# An antibody Fv against Death-on-curing protein

The target is Death-on-curing protein from Pseudomonadota: MGEVTEPVWIEAELALAIHDRQLAEHGGPIGVRDAAALESALGRPRNQWAYGESDLCALAAAYAYGVARNHPFTDGNKRTAWVLARLFLALNNVQVGFAPEDAIQMVLALASGSLGEGEVARWFKARLS

The starting binder is an antibody Fv: VH: EVQLVESGGGLVQPGGSLRLSCAASGFKLRWYLLSWVRQAPGKGLEWVSVIEVGGGTEYADSVKGRFTISRHNSKNTLYLQMNSLRAEDTAVYYCARARQRAMVWGQGTTVTVSS VL: DIVMTQSPSFLSASVGDRVTITCRASQGISKYLAWYQQKPGKAPKLLIYAASKLQSGVPSRFSGSGSGTEFTLTISSLQPEDFATYYCQQLKSGPPVTFGQGTKLEIK

Predicted structure:
Amino acid sequence: MGEVTEPVWIEAELALAIHDRQLAEHGGPIGVRDAAALESALGRPRNQWAYGESDLCALAAAYAYGVARNHPFTDGNKRTAWVLARLFLALNNVQVGFAPEDAIQMVLALASGSLGEGEVARWFKARLS
Amino acid sequence: EVQLVESGGGLVQPGGSLRLSCAASGFKLRWYLLSWVRQAPGKGLEWVSVIEVGGGTEYADSVKGRFTISRHNSKNTLYLQMNSLRAEDTAVYYCARARQRAMVWGQGTTVTVSS
Amino acid sequence: DIVMTQSPSFLSASVGDRVTITCRASQGISKYLAWYQQKPGKAPKLLIYAASKLQSGVPSRFSGSGSGTEFTLTISSLQPEDFATYYCQQLKSGPPVTFGQGTKLEIK
């Protein structure tokens, strides 16, 4: 078997830039509410990978879960969670297809706690192109 | 080149304290899962503690409450604060970085707890 | 905690022999197992990761196999520099990641 390639990770600077764009497009108060919560959210997929997780959809779900549930930003956490997960997949050459309404419902369910991280991973996996 | 270099070991009496350091180079320590592992003379490898990305920590039962793992991101250094030391804590202490399904190790620093 | 059990604990062999060391996990660990070689006074050296993948720079006489709960390290033709203690480590579930008790391989 070949060596598992380390994913391209989302760095804090990129996450902040994505969040800034979400606020510019959709409004809301600016800023990081909790820098430690952001670092924890961005670390979640890295920790999972370190413990042996290699499924890129699972790692993308970890990004979405971390931001949507940790609320590192003053506002825009739900949309930023979604965009970071998609960006992670794109950076690692994974294409997904979806209806926008399905994506919105998934993000809302994740943020409310009615959809678990594993279910988000399966949601992405079912939509691989 | 990834390197981990431990320091701070020495001879200490039971009940004493030491702080071990692990200087990392070739990577940013804040973005990796880091562990301490020890080996008593003539014995096998024993996991001691881990610090995860984002600051979560765990400890072996034998050291819980006495040892504290921490790191200083700008110094790129991992620490192990060891308090209330006992003779059974005598060991070589290794710093290790997780790499997918394996670890990268330092060379170790020796702690001897004896009267 | 996942308990890792190595066998044998001690092995005496001659240069040129084929040697096999076994590691058993108390729970399924898929392929999340590493093998290390350690010589006296030195840090452990990674040999095999992901149960069967050879670390860069490790001689091809070393090989690993297994999945689930039973794993083996094989040295196909023992060399003088291979006399050492060998450890397995599971990395499926942490913390804690756990080690086998070790196998000391000595010259006959």
């Amino acid at each position: 078997m070949g060596e598992v390639t380390e994913p391209v990770w989302i760095e804090a600077e990129l996450a902040l830039a994505i969040h800034d764009r979400q606020l510019a497009e959709h409004g809301g108060p600016i800023g990081v509410r909790d820098a430690a919560a952001l670092e924890s959210a961005l670390g979640r997929p890295r920790n999972q990978w370190a413990y042996g997780e290699s499924d890129l959809c699972a790692l993308a779900a970890a990004y979405a879960y971390g931001v949507a549930r940790n609320h590192p930003f003053t506002d825009g956490n739900k949309r930023t969670a979604w965009v970071l997960a998609r960006l992670f997949l794109a950076l690692n050459n994974v294409q997904v297809g979806f209806a926008p309404e399905d994506a919105i419902q998934m993000v809302l369910a994740l943020a409310s706690g009615s959809l678990g991280e594993g279910e988000v991973a399966r949601w992405f996996k079912a939509r691989l192109s | 080149e990834v390197q981990l270099v431990e320091s701070g070991g020495g001879l200490v009496q039971p009940g004493g304290s030491l702080r071990l350091s692990c200087a990392a180079s070739g990577f940013k320590l804040r973005w990796y899962l880091l562990s301490w592992v020890r080996q008593a003379p003539g014995k096998g490898l024993e996991w001691v503690s881990v610090i995860e990305v984002g600051g979560g920590t765990e400890y072996a039962d034998s050291v819980k409450g006495r040892f504290t793992i921490s790191r200083h991101n700008s110094k790129n250094t991992l620490y192990l604060q060891m308090n209330s030391l006992r003779a059974e804590d005598t060991a070589v202490y290794y710093c290790a970085r997780a790499r997918q399904r394996a670890m990268v190790w330092g060379q170790g620093t020796t702690v001897t707890v004896s009267s | 905690d996942i308990v890792m059990t190595q066998s044998p604990s001690f092995l005496s062999a001659s240069v040129g022999d084929r040697v096999t060391i076994t590691c058993r996990a108390s729970q399924g660990i898929s392929k999340y197992l590493a093998w290390y070689q350690q010589k006296p006074g030195k840090a452990p050296k990674l040999l095999i990761y992901a149960a069967s993948k050879l670390q860069s720079g490790v001689p091809s006489r070393f090989s690993g196999s297994g999945s689930g709960t039973e794993f083996t390290l094989t040295i196909s033709s023992l060399q003088p520099e291979d006399f050492a203690t060998y450890y397995c480590q599971q990395l499926k579930s942490g913390p804690p990641v756990t080690f086998g008790q070790g196998t000391k391989l000595e010259i006959k």

Numbering runs sequentially along each chain and follows no antibody scheme. All structures here are computed, and every verdict on binding comes from a prediction, not a measurement.

The site lies along a helical stretch of the target from E39 to Y51, with the following loop and the N-terminal segment alongside. Heavy-chain CDR-H1 and CDR-H2 face the helical stretch, while CDR-H3 and the light chain reach toward the loops. Each round edits the working design, the best so far.

## CDR-H2 and the helical face

Round 1 grafts heavy-chain V53L and light-chain Y49T onto the starting design, and its predicted grip loosens sharply. Heavy-chain V53 rests against target G43 and R46, with a backbone hydrogen bond to N47, while framework residue light-chain Y49 only grazes target E3. The edited Fv cannot be placed reliably. Leucine may be too long for a spot so close to the helix, but either edit could be responsible.

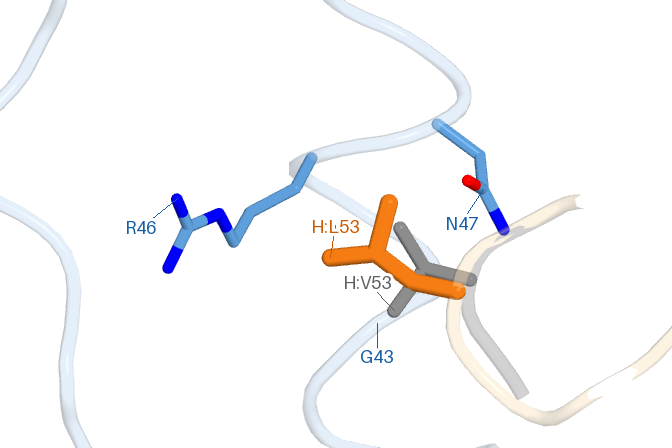
Heavy-chain V53L near target G43, R46 and N47, with the old side chain gray, the new one orange and target residues blue. Only one of the repeated predictions is pictured each time, with dashes for its possible hydrogen bonds; the description keeps to bonds found in a majority of the models.

In round 2, heavy-chain R30Y with V53R is expected to lower affinity greatly. Again no dependable binding geometry emerges. Tyrosine cannot form the salt bridge that heavy-chain R30 makes with target E39, and the new arginine would bring positive charge near target R46. Both are plausible costs, and we keep the starting design.

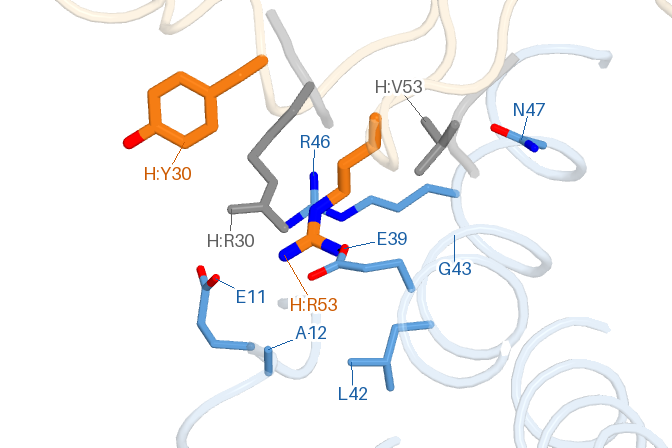
Heavy-chain V53R and R30Y with target residues including E39, G43, R46 and N47.

## Around target Y51 and the N-terminus

If we introduce light-chain Y32M in round 3, the prediction is steady binding. This CDR-L1 tyrosine lies against target G52 and hydrogen-bonds to its backbone. Methionine keeps the contact without the bond, which therefore seems dispensable. With nothing gained, tyrosine stays.

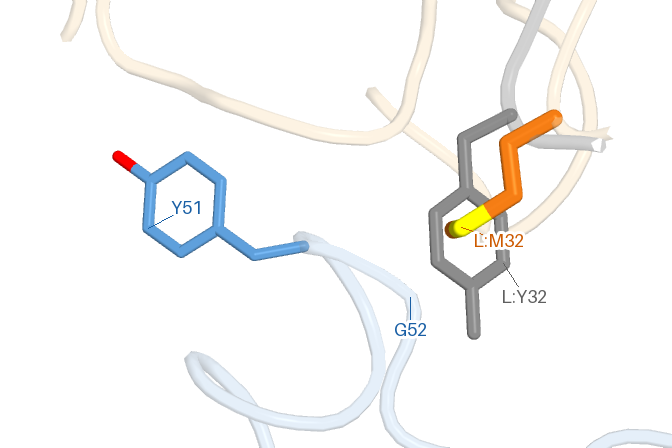
Light-chain Y32M beside target Y51 and G52.

Round 4 adds heavy-chain R99I and light-chain K53S, and the modelled grip improves. In CDR-H3, position 99 trades a salt bridge with target E3 for nonpolar contact with Y51. In CDR-L2, the serine gives up lysine's contacts with target G2 and E3. Meanwhile, light-chain Y49 settles against target V4, and light-chain L91 against Y51. Burying nonpolar surface may be worth more here than exposed polar bonds. Both edits enter the working design.

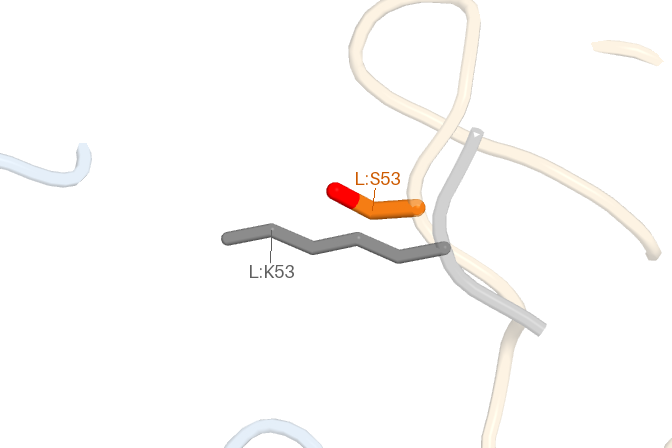
Light-chain K53S, with the old binder laid onto the new pose and no target residue near enough to draw.

Heavy-chain V53T with I99L, in round 5, is expected to reduce affinity severely. The complex can no longer be modelled with confidence, although both edits look mild. Threonine puts a hydroxyl where valine meets target G43, R46 and N47, and leucine shifts the branch of the side chain touching Y51. Their effects cannot be separated, and both are discarded.

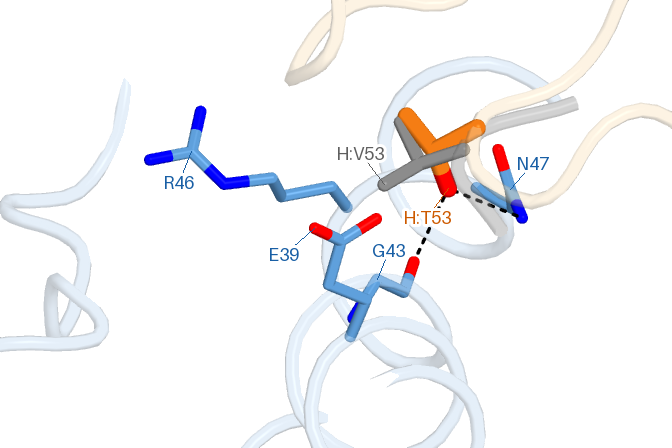
Heavy-chain V53T near target E39, G43, R46 and N47.

If we introduce heavy-chain L33V in round 6, we see tighter predicted binding. This CDR-H1 leucine touches target A50 and Y51, whereas valine touches N47 and A50. The shorter side chain may let the loop sit more snugly against the helix. Made alone, this edit earns the credit and is carried forward.

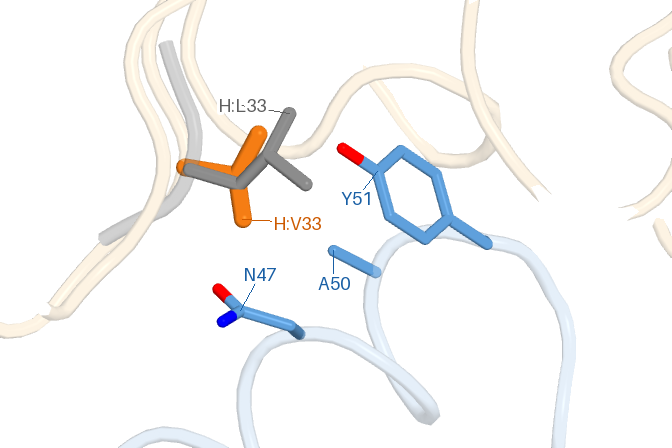
Heavy-chain L33V with target N47, A50 and Y51.

Round 7 grafts on heavy-chain Q100Y and light-chain L54Y, and the computed grip weakens greatly. The CDR-H3 tyrosine still touches target Y51 but lacks glutamine's backbone-to-backbone hydrogen bond with A50. Light-chain position 54 only brushes the target's N-terminus, before and after. Heavy-chain R101 gains a hydrogen bond to target S54, but heavy-chain E52 leaves N47 and light-chain L91 leaves Y51. Added bulk may unseat the loops, and neither edit is kept.

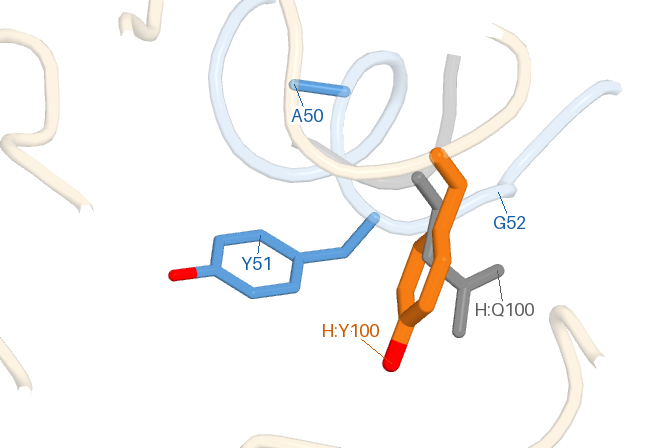
Heavy-chain Q100Y with target A50, Y51 and G52.

## CDR-H1 and CDR-H3

In round 8, heavy-chain R30N with R101M is expected to lower affinity. Asparagine loses the salt bridge to target E39. Methionine exchanges arginine's contact with target W49 for contact with G52 and a backbone bond to A50. Heavy-chain W31 shifts from target E39 and L42 toward E11, and heavy-chain R97 loses a salt bridge to E6. New nonpolar contacts with target W49 and Y51 apparently do not compensate, so the working design stands.

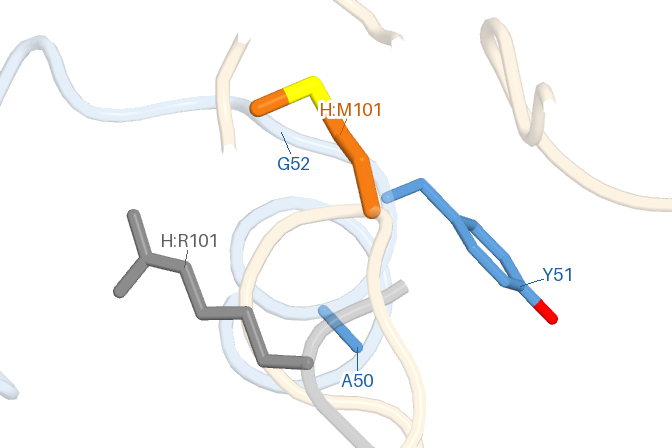
Heavy-chain R101M near target A50, Y51 and G52, with the old binder laid onto the new pose.

If we introduce heavy-chain R30Y alone in round 9, the prediction is much looser binding. Tyrosine finds no lasting partner, and heavy-chain W31 and R97 change as in round 8. Both replacements for R30 remove its charge, which suggests that the bridge to target E39 holds this end of the Fv in position. R30 stays. Its loss might also suffice to explain round 2.

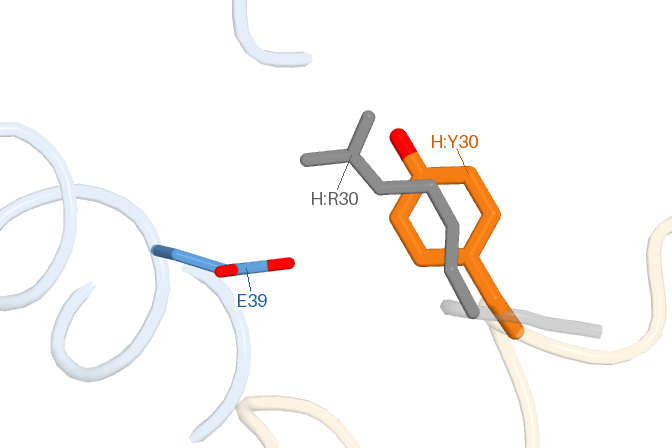
Heavy-chain R30Y beside target E39.

Round 10 grafts on heavy-chain A98V and light-chain S53K, strengthening the predicted grip. The CDR-H3 alanine only skims target W49 and A50, while valine rests against A50 and Y51. Heavy-chain I99 moves from target Y51 to W49, which heavy-chain R101 leaves. Heavy-chain V33 reaches Y51, and Q100 bonds to the backbone of target W49. The restored light-chain lysine makes no persistent contact, so better filling by valine is the likelier explanation, though unproven. Both edits are carried forward.

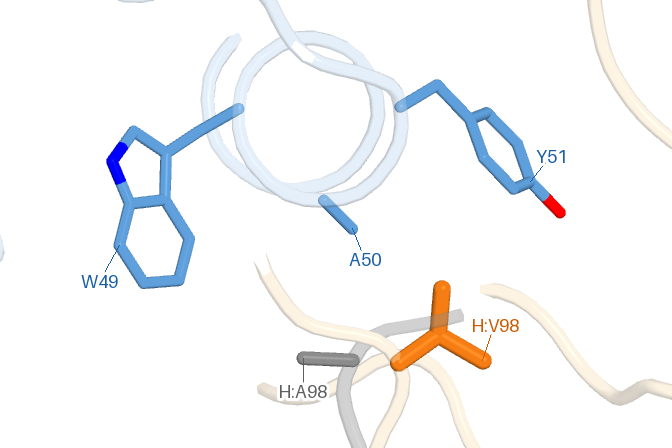
Heavy-chain A98V with target W49, A50 and Y51.

Heavy-chain W31G, in round 11, is expected to leave affinity roughly intact. Tryptophan covers target E39, L42 and R46, while glycine retains only the backbone hydrogen bond to R46. Despite its size, the ring seems to add little net benefit. The edit offers no gain and is set aside.

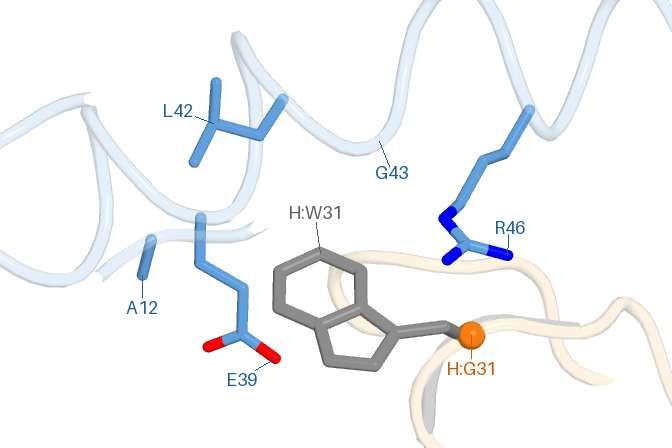
Heavy-chain W31G with target A12, E39, L42, G43 and R46.

## CDR-L3 and the heavy-chain loops

If we introduce heavy-chain W31G with light-chain G94T in round 12, predicted binding holds steady. The backbone bond to target R46 survives again. Position 94, in CDR-L3, does not consistently reach the target as either glycine or threonine, which fits the lack of effect. Neither edit is adopted.

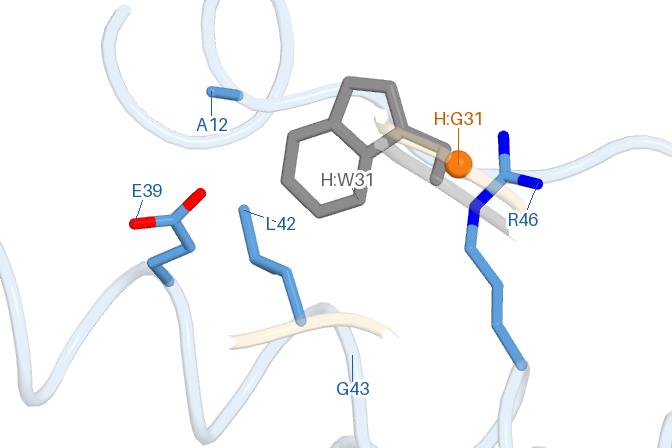
Heavy-chain W31G near target A12, E39, L42, G43 and R46.

Round 13 grafts on light-chain L91M and G94T, leaving the modelled grip about the same. Methionine meets target Y51 as leucine does, and threonine again has no regular partner. Either nonpolar side chain seems to serve at position 91, and the working design is unchanged.

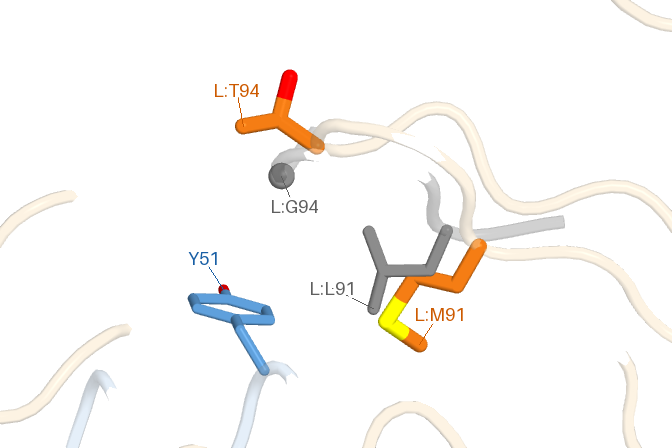
Light-chain L91M and G94T with target Y51.

In round 14, heavy-chain Y32F with R101D is expected to lower affinity greatly. Without the hydroxyl, this CDR-H1 residue loses its hydrogen bond to target E6 and only grazes it. Aspartate keeps the backbone bond to target A50 but loses arginine's contacts with Y51 and G52, including a hydrogen bond. It also adds negative charge near an acidic part of the target. Heavy-chain W31 leaves target E39 and L42 too, though round 11 suggests that matters little. Either edit could cause the drop, and both are discarded.

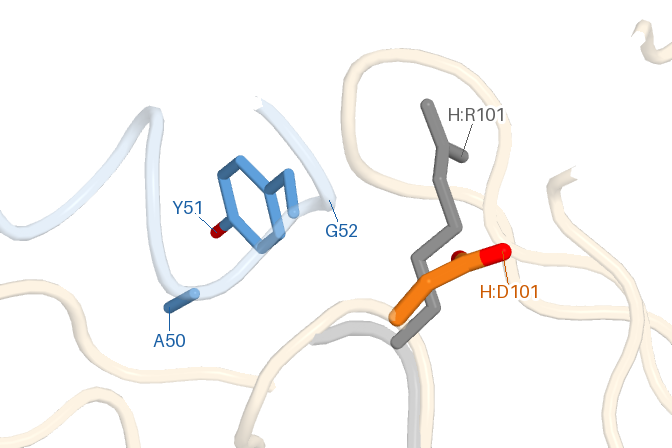
Heavy-chain R101D with target A50, Y51 and G52.

## The whole interface

The best design is the one from round 10: VH: EVQLVESGGGLVQPGGSLRLSCAASGFKLRWYVLSWVRQAPGKGLEWVSVIEVGGGTEYADSVKGRFTISRHNSKNTLYLQMNSLRAEDTAVYYCARVIQRAMVWGQGTTVTVSS VL: DIVMTQSPSFLSASVGDRVTITCRASQGISKYLAWYQQKPGKAPKLLIYAASKLQSGVPSRFSGSGSGTEFTLTISSLQPEDFATYYCQQLKSGPPVTFGQGTKLEIK

It differs from the start by heavy-chain L33V, A98V and R99I, since light-chain K53 has been restored. Its interface is modelled with confidence, and it is predicted to bind far better than the starting Fv.

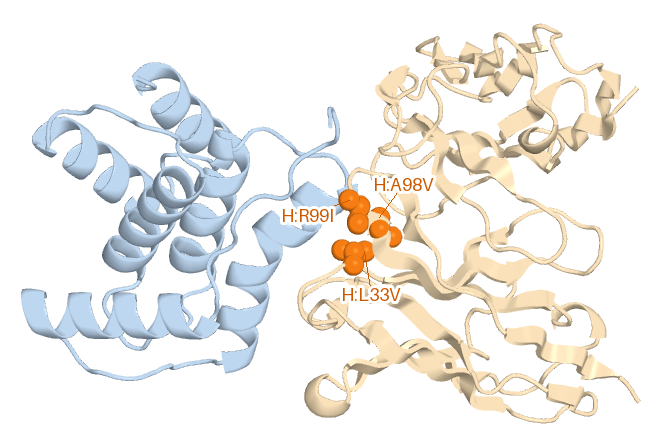
The final complex, with the target pale blue, the binder pale orange and side chains that differ from the start as orange spheres.

The predictions favor compact, branched nonpolar side chains around target W49, A50 and Y51: valine at heavy-chain 33 and 98 and isoleucine at 99, supported by leucine or methionine at light-chain 91. They also favor heavy-chain R30 opposite target E39, where neutral replacements are best avoided.

On the weaker evidence of paired edits, they favor keeping heavy-chain V53 against the helix, Y32 with its hydroxyl toward target E6, and Q100 and R101 along the target's backbone near A50. That means caution with longer or polar residues at heavy-chain 53, an aromatic at 100 and an acid at 101. Heavy-chain 31 and light-chain 32 and 94 appear more forgiving, with no predicted gain or loss from the replacements tried.